# Designing a minibinder against a DUF967 domain protein

The surface covered by the starting binder had two main parts: a stretch near the target's N-terminus, where acidic side chains flanked a phenylalanine, and a patch around a loop near the C-terminus, bordered by a tryptophan, a lysine and an arginine. The target was a DUF967 domain protein from Lipomycetaceae, and the binder was a 72-residue minibinder that faced it with a helix, three strands and their connecting loops.

Target sequence: MPEFLDVFYPFDKSPTDPAVSKPLLATLLQQEAELEFPSFNAEDALALGLAILAESPKSKTPDAPGVRAVVVHVSINGNLQFYCGQDGTNGDNFGWIQRKVNTVTRFGHASIYMGSSCLAGGKDFNEKFLLPQTEYVGVGGGFPLRVKGVAYPVGVVAVSGLPHEMDHELVTKGIKKFLEEKK

Starting binder sequence: MARLRELVRIFRAHGFRLLKNEEDGRYYAYDRDDRLFEPLRAPDGRPYDDVDAIYDAVERGELEILRARPAP

Modelled complex:
Amino acid sequence: MPEFLDVFYPFDKSPTDPAVSKPLLATLLQQEAELEFPSFNAEDALALGLAILAESPKSKTPDAPGVRAVVVHVSINGNLQFYCGQDGTNGDNFGWIQRKVNTVTRFGHASIYMGSSCLAGGKDFNEKFLLPQTEYVGVGGGFPLRVKGVAYPVGVVAVSGLPHEMDHELVTKGIKKFLEEKK
Amino acid sequence: MARLRELVRIFRAHGFRLLKNEEDGRYYAYDRDDRLFEPLRAPDGRPYDDVDAIYDAVERGELEILRARPAP
Repeated sequence: MPEFLDVFYPFDKSPTDPAVSKPLLATLLQQEAELEFPSFNAEDALALGLAILAESPKSKTPDAPGVRAVVVHVSINGNLQFYCGQDGTNGDNFGWIQRKVNTVTRFGHASIYMGSSCLAGGKDFNEKFLLPQTEYVGVGGGFPLRVKGVAYPVGVVAVSGLPHEMDHELVTKGIKKFLEEKK
Repeated sequence: MARLRELVRIFRAHGFRLLKNEEDGRYYAYDRDDRLFEPLRAPDGRPYDDVDAIYDAVERGELEILRARPAP
């Protein structure tokens, strides 16, 4: 699987250029297909939330200046299973989490995929789907919780606090490490 | 936009990914090893939130993060 940050360049190329958009969208869809849980219960949600926090820049580099804190959210069918904000987060992070959760819940895709696929067609996500920015966002940090044998996501994993491609990277790295350790 | 593309190229030459945090409207330099991840700041300490201001600061040599890690 190609590294997500190697194919994501939000500023240096046109998102409508197929040479840019095709590898990015393919990578994102591959992540959604590959980062699937064999089963998922509340104990898994706690362990996953802690794994994502452990991968956060603040946990890995606590002495570095300017490192941003994150909030981690895990829910199953709208039922909150894990929510933890590191020191430096606040209620505005909660609003960003909710908007990312709403996007994933509505569309069944990572929130960055929804934004990126719209940009590939030259459209803003909220404009294309006529969705208010107060309730939905097409930026990274929300990821569908998929379980083997179930046709659609059963919940959402979300992060707020970082630039959006870094929120997405953190979620997917945390899930990947969780799955590797449970083998 | 030509200025933003040039900034991305300049930051990349110094080993940084230039990022925008949509949640606070600020721009960040990111090191792949997660060792440096902080907003770009003016000499008075104020974080930048405007591409043109950052570009002018780069042209004037005012960004310490770039001076501290010279391009190859």

All structures and outcomes described here were computed from models of the interface, and none was measured. Each mutant was made by swapping binder residues in the best design so far and was then compared with that design.

## 1. R12L and L19I

Binder R12, in the first helix, formed a salt bridge with target D12, while L19, in the first strand, lay against target P163 and M166. Swapping them for leucine and isoleucine, respectively, was strongly disfavored by the calculation.

The mutant had no reliable modelled position on the target. Leucine cannot form a salt bridge, and isoleucine branches closer to the backbone than the leucine it replaced, so either lost charge or altered shape could have been responsible.

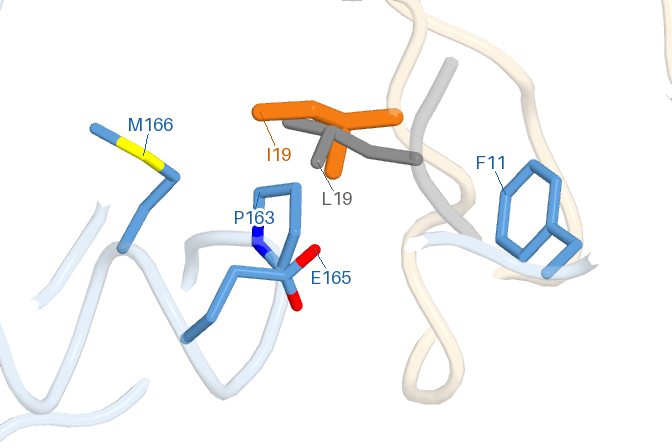
The L19I swap, with the old side chain in gray, the new one in orange, and target F11, P163, E165 and M166 in blue. These views use one predicted model apiece and draw its polar contacts as dashes; the description keeps to bonds found in a majority of the models.

## 2. E23W and R32K

The binder's loop residue E23 rested against target W96 and S160, paired with target K100, and hydrogen-bonded to S160 and the backbone of G161, although it also lay near the target's like-charged D167. Binder R32, in another loop, paired with target D6. With tryptophan at 23 and lysine at 32, the mutant was predicted to bind far more weakly.

No dependable complex emerged. Lysine kept the positive charge, whereas tryptophan replaced a carboxylate with a bulky ring, making E23W the likelier cause, though it was not tested alone.

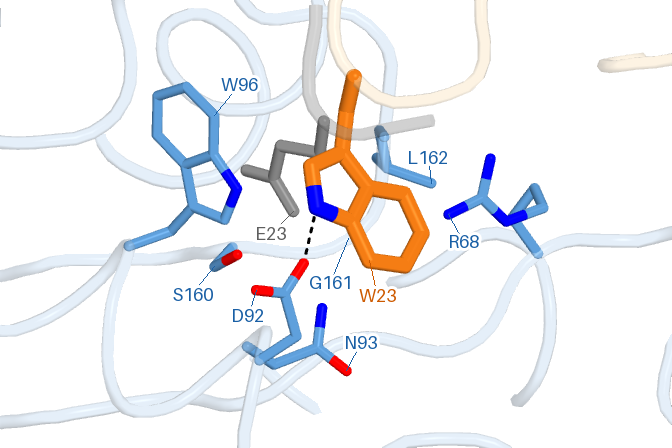
The E23W swap among target residues including R68, W96, S160 and G161.

## 3. D24E

Binder D24, next along the loop from E23, formed a salt bridge with target R68. Lengthening it to glutamate gave what was expected to be a weaker binder.

E24 lost the salt bridge and only grazed target G161. The charge was unchanged, so the extra methylene probably carried the carboxylate out of position. Even a conservative swap can break an interaction that depends on reach.

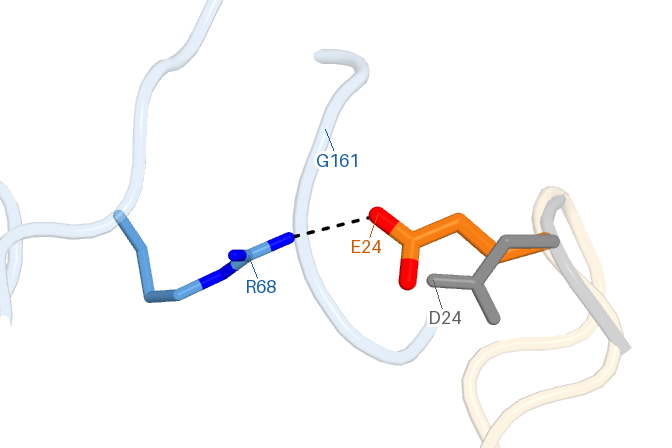
The D24E swap beside target R68 and G161.

## 4. E23D and F37P

This mutant shortened binder E23, the partner of target K100 and S160, to aspartate. It also put proline in the third strand in place of F37, which touched target R68, L162 and P163. The calculation disfavored the pair by a wide margin.

The binder could not be placed with confidence. Aspartate may have fallen short of the glutamate's partners, and proline, which lacks a backbone NH, may have distorted the strand.

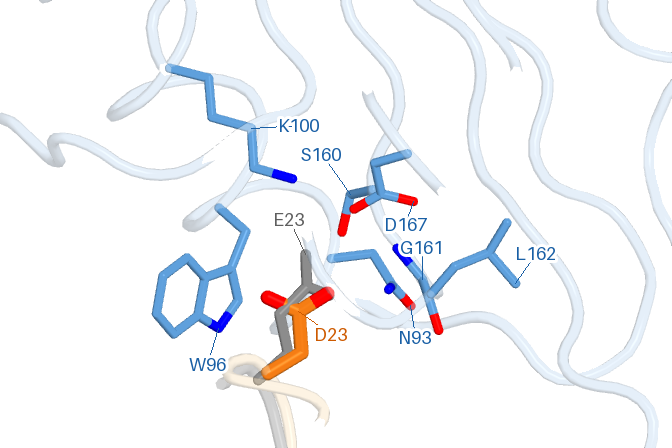
The E23D swap, laid onto the earlier design's pose, near target W96, K100, S160 and G161.

## 5. R17K and N21M

In the binder's first strand, R17 touched target L5, and N21 lay against target P163 while hydrogen-bonding to the backbone of G161. Changing them to lysine and methionine was predicted to weaken binding greatly.

The model was too uncertain to show new contacts. Methionine is longer than asparagine and lacks its amide, which may have mattered so close to the target's backbone, but a cost from R17K could not be excluded.

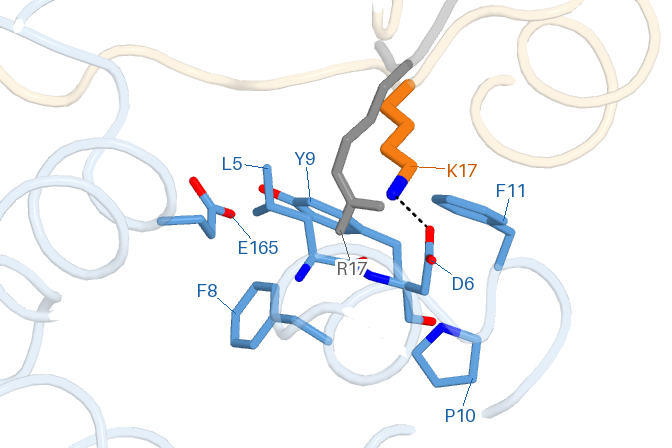
The R17K swap with nearby target residues, including L5, D6, F8 and E165.

## 6. K20Y

Binder K20, also in the first strand, leaned on the ring of target F11. With tyrosine in its place, the mutant was predicted to bind more tightly, and it became the best design so far.

Y20 met the same target residue. An aromatic ring probably offered F11 a broader, more rigid surface than a flexible lysine did, without bringing a charge near it. The swap was carried forward.

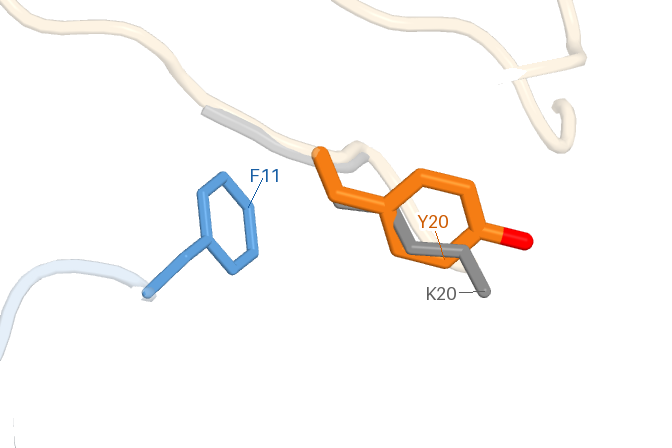
The K20Y swap next to target F11.

## 7. R12P and P39L

Proline replaced binder R12, the partner of target D12, and leucine replaced P39, a third-strand residue that had no consistent contact with the target. The result was expected to be a much weaker binder.

No trustworthy binding arrangement was found. Proline removed the charge and probably disturbed the helix. Both mutants lacking R12 fared badly, which suggested that its salt bridge mattered, although each carried a second swap.

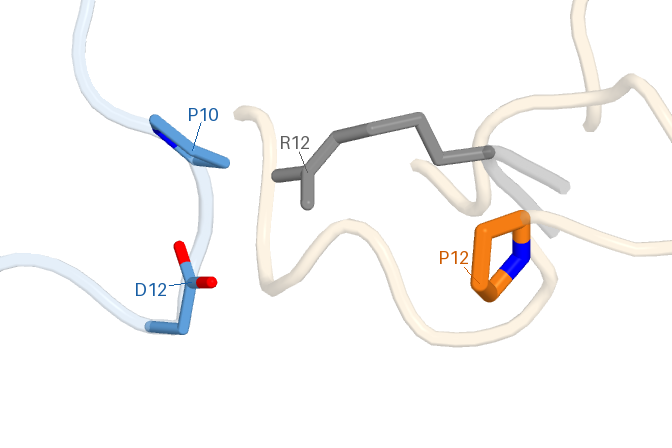
The R12P swap, superimposed on the earlier design's pose, with target P10 and D12.

## 8. E23N and F37Y

Binder E23, which paired with target K100, became asparagine. F37, which now lay against target P57, L162, P163 and M166, became tyrosine. The calculation strongly disfavored this mutant.

N23 touched target G161 and hydrogen-bonded to the backbone of L162, but the links to K100, W96 and S160 were gone. Y37 left its nonpolar patch for target D63 and A64, perhaps because the added hydroxyl did not fit. Either loss could have accounted for the result.

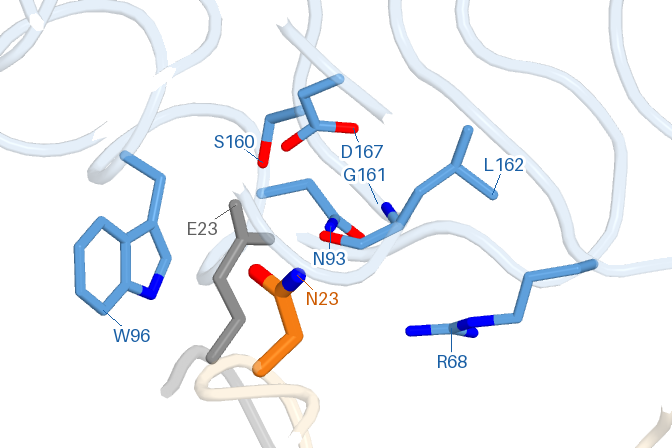
The E23N swap near target W96, S160, G161 and L162.

## 9. F37L

Binder F37, on the patch formed by target P57, L162, P163 and M166, was next changed to leucine. This swap was favored by the calculation and joined K20Y in the best design so far.

L37 touched target P57, R68 and L162, and its backbone hydrogen-bonded to that of target K58. Its neighbors also engaged: binder R35 gained hydrogen bonds to the backbone of target E55 and K58, and binder L36 settled against K58. The smaller, still nonpolar side chain apparently let the third strand approach this part of the target, so that the benefit spread beyond the swapped residue.

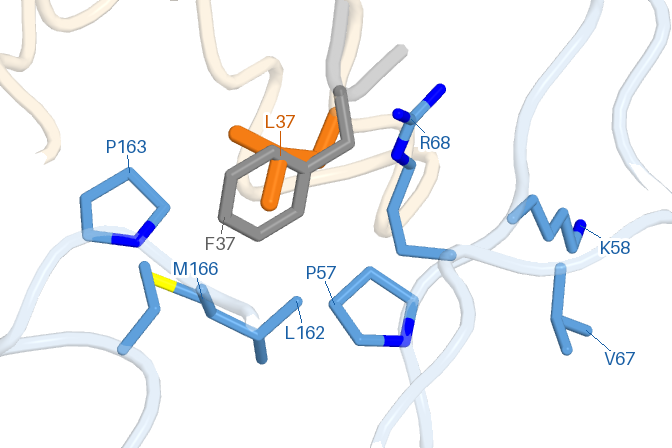
The F37L swap among target residues including P57, K58, R68 and L162.

## 10. Y28F

Binder Y28, in the second strand, rested on target P163. Removing its hydroxyl to give phenylalanine left predicted binding about the same, and the swap was not kept.

F28 still rested on P163, although binder L37 lost its contact with target L162. The ring, more than the hydroxyl, seemed to be the useful part of this residue.

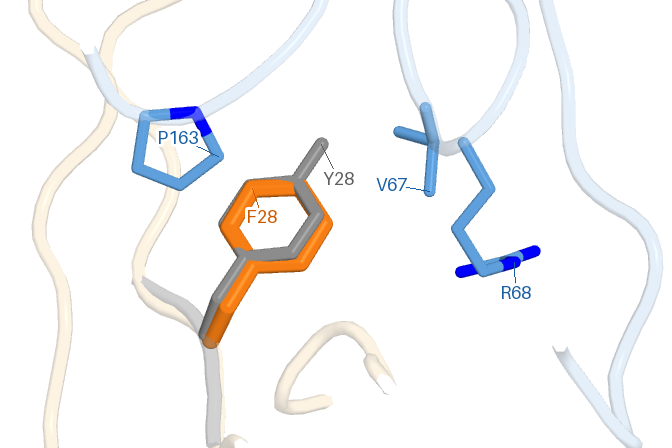
The Y28F swap with target V67, R68 and P163.

## 11. R35N and L37P

Binder R35 and L37 both hydrogen-bonded through their backbones to target K58. R35 also bonded to the backbone of target E55, and L37 touched target P57, R68 and L162. With asparagine at 35 and proline at 37, the mutant was predicted to bind much more weakly.

N35 merely brushed target P57, P37 lay against target M166, and the backbone bonds to K58 disappeared. Contacts shifted as far away as the first strand, where binder R17 lost a salt bridge to target E165. Proline probably disrupted the backbone pairing, though R35N may have contributed.

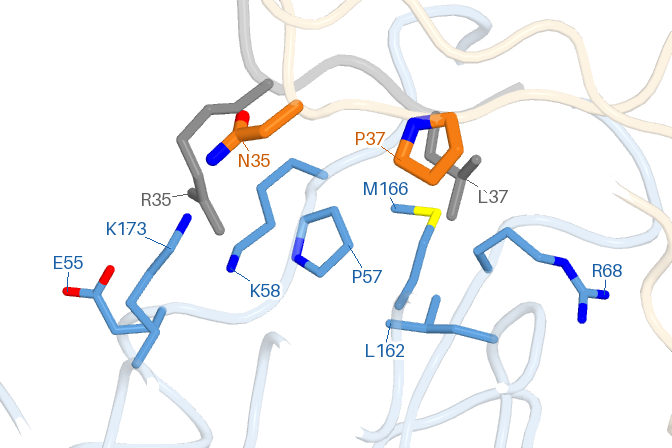
The L37P and R35N swaps near target E55, P57, K58 and M166.

## 12. L18V and N21Y

In the first strand, binder L18 touched target F11, while N21 bonded to the backbone of target G161 and lay against L162 and P163. Swapping them for valine and tyrosine was heavily disfavored by the calculation.

The shorter V18 scarcely reached F11. Y21 touched target R68, L162 and P163 but lost the hydrogen bond. Elsewhere, binder R17 traded its bonds to the backbone of target L5 and F8 for a salt bridge with target D6, and binder E23 gained a bond to target W96 but neared the like-charged D92. The large ring may have pushed the binder out of place, with poorer packing at 18 adding to the cost.

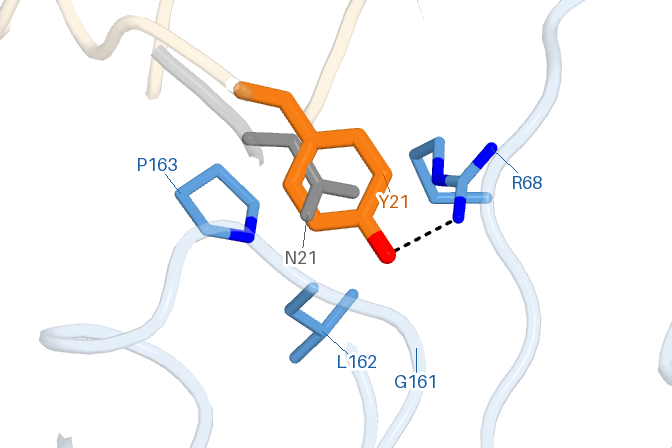
The N21Y swap beside target R68, G161, L162 and P163.

## 13. L18Y

Binder L18, in contact with target F11, was changed to tyrosine on its own. This mutant was expected to be a far weaker binder.

It yielded no credible complex, so contacts could not explain the result. Tyrosine may have been too bulky or too polar here. The same residue had helped at position 20, also beside target F11, so sharing a partner did not mean sharing a preference.

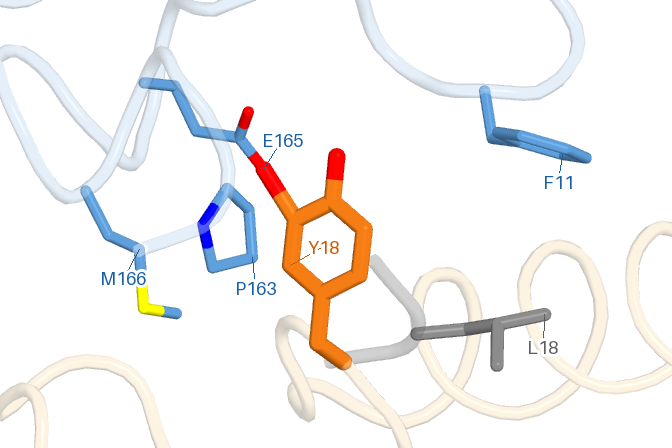
The L18Y swap with target F11, P163, E165 and M166.

## 14. L36E

Binder L36, in the third strand, lay along target K58, S59 and K60. Replacing it with glutamate was neither favored nor disfavored by the calculation, and leucine stayed.

E36 touched both lysines and formed a salt bridge with K60, while binder L18 lost contact with target F11. The new charge pair may have been offset by lost packing, or may have added little because water competes well for exposed charges.

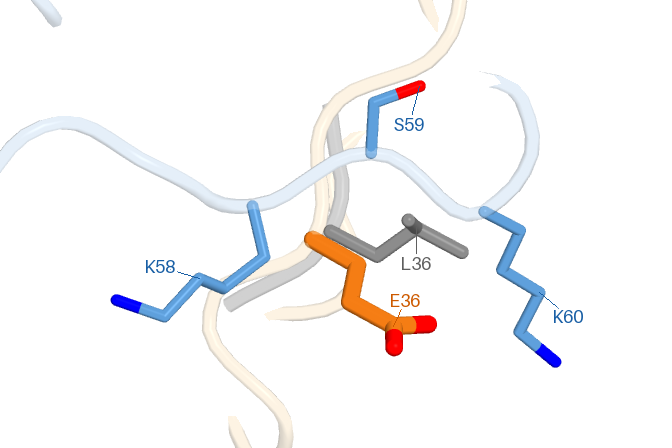
The L36E swap alongside target K58, S59 and K60.

## 15. R17L and E22F

Binder R17 hydrogen-bonded to the backbone of target L5 and F8 and paired with target E165, whereas the loop residue E22 only skimmed target W96 and V139. With leucine at 17 and phenylalanine at 22, the mutant was predicted to bind more weakly.

L17 kept only a nonpolar contact with target L5, and F22 lay against target V139 and H164. Binder L37 and E38 also lost contact with target L162 and K60, respectively. The added packing probably failed to repay these losses and that of the arginine's polar bonds.

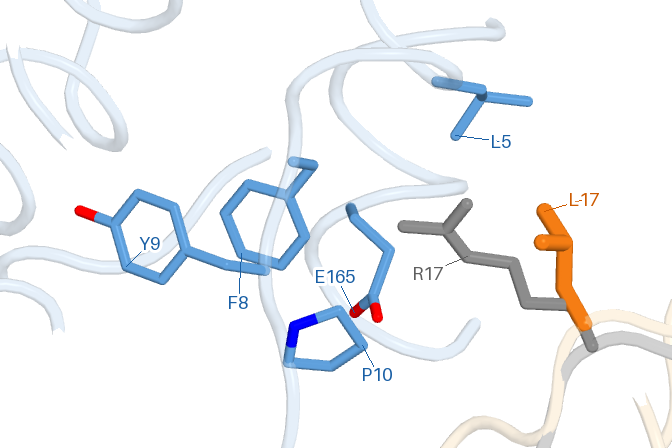
The R17L swap near target L5, F8 and E165.

## 16. N21G and R41F

Glycine replaced binder N21, which bonded to target G161 and touched L162 and P163. Phenylalanine replaced R41, a loop residue that hardly reached target T61. The mutant was expected to be a stronger binder, and both swaps entered the best design so far.

G21 only grazed target P163, while F41 lay against target T61 and D63. Binder E22 gained contact with target H164, L37 a backbone hydrogen bond to target R68, and E38 contact with target T61 in place of K60, although R17 lost its salt bridge to target E165. Glycine may have made room for a closer fit, consistent with the poor showing of mutants bearing methionine or tyrosine there. The new ring could equally have supplied the gain.

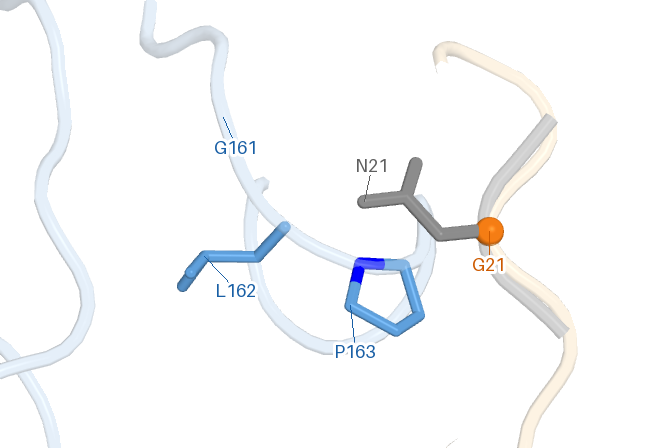
The N21G swap beside target G161, L162 and P163.

## 17. E23D and R35H

Binder E23, still engaged with target W96, K100, S160 and G161, became aspartate. R35, bonded to the backbone of target E55 and K58 but close to the like-charged K173, became histidine. The calculation disfavored the mutant.

H35 preserved those backbone bonds and touched target P57, whereas D23 retained only the contact with W96. Binder E38 lost its hold on target T61, though R17 regained its salt bridge with target E165. The shortened acid was the likelier cause, since it no longer reached its polar partners.

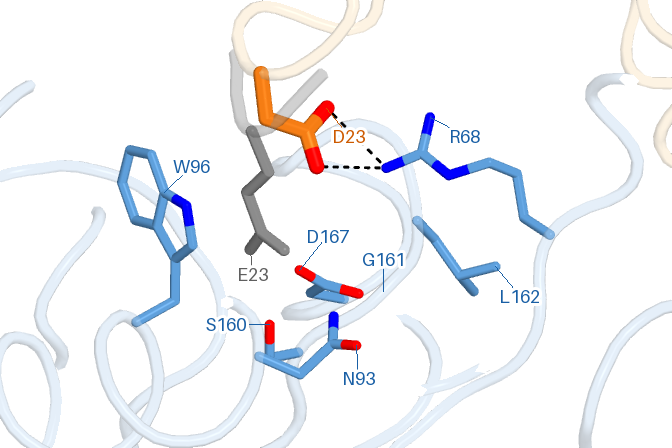
The E23D swap among target residues including W96, S160, G161 and D167.

## The final design and what the target wants

The best design overall was mutant 16, which carried K20Y, N21G, F37L and R41F. It was predicted to bind far more tightly than the starting design, and its interface was modelled with confidence.

Final binder sequence: MARLRELVRIFRAHGFRLLYGEEDGRYYAYDRDDRLLEPLFAPDGRPYDDVDAIYDAVERGELEILRARPAP

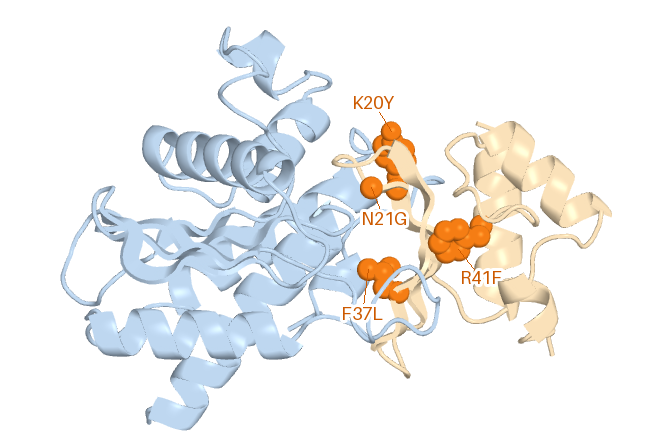
The final complex, with the target in pale blue, the binder in pale orange, and side chains that differ from the start as orange spheres.

Around target F11, the predictions favored a largely nonpolar cover made of binder L4, V8, L18 and Y20, with an aromatic ring preferred to lysine at 20 and leucine preferred to tyrosine at 18. Binder R12 and R32 supplied positive charges for target D12 and D6, and R17 bonded to the target's backbone. Binder L19, Y28 and Y30 covered target P163 and M166, and either tyrosine or phenylalanine served at 28.

Near target K100 and S160, the predictions favored the charge and reach of glutamate at binder position 23. Every mutant that replaced it fared worse, though each carried another swap. Aspartate was preferred to glutamate at 24. Along the target's stretch from E55 to D63, the favored arrangement had leucine at binder position 37 and a third strand free to pair its backbone with target K58. Glycine at 21 and phenylalanine at 41 were favored as a pair.

The changes to avoid, judged largely from paired swaps, were proline in the first helix or at 37, bulky residues at 21, and the removal or shortening of side chains whose polar partners were already well placed.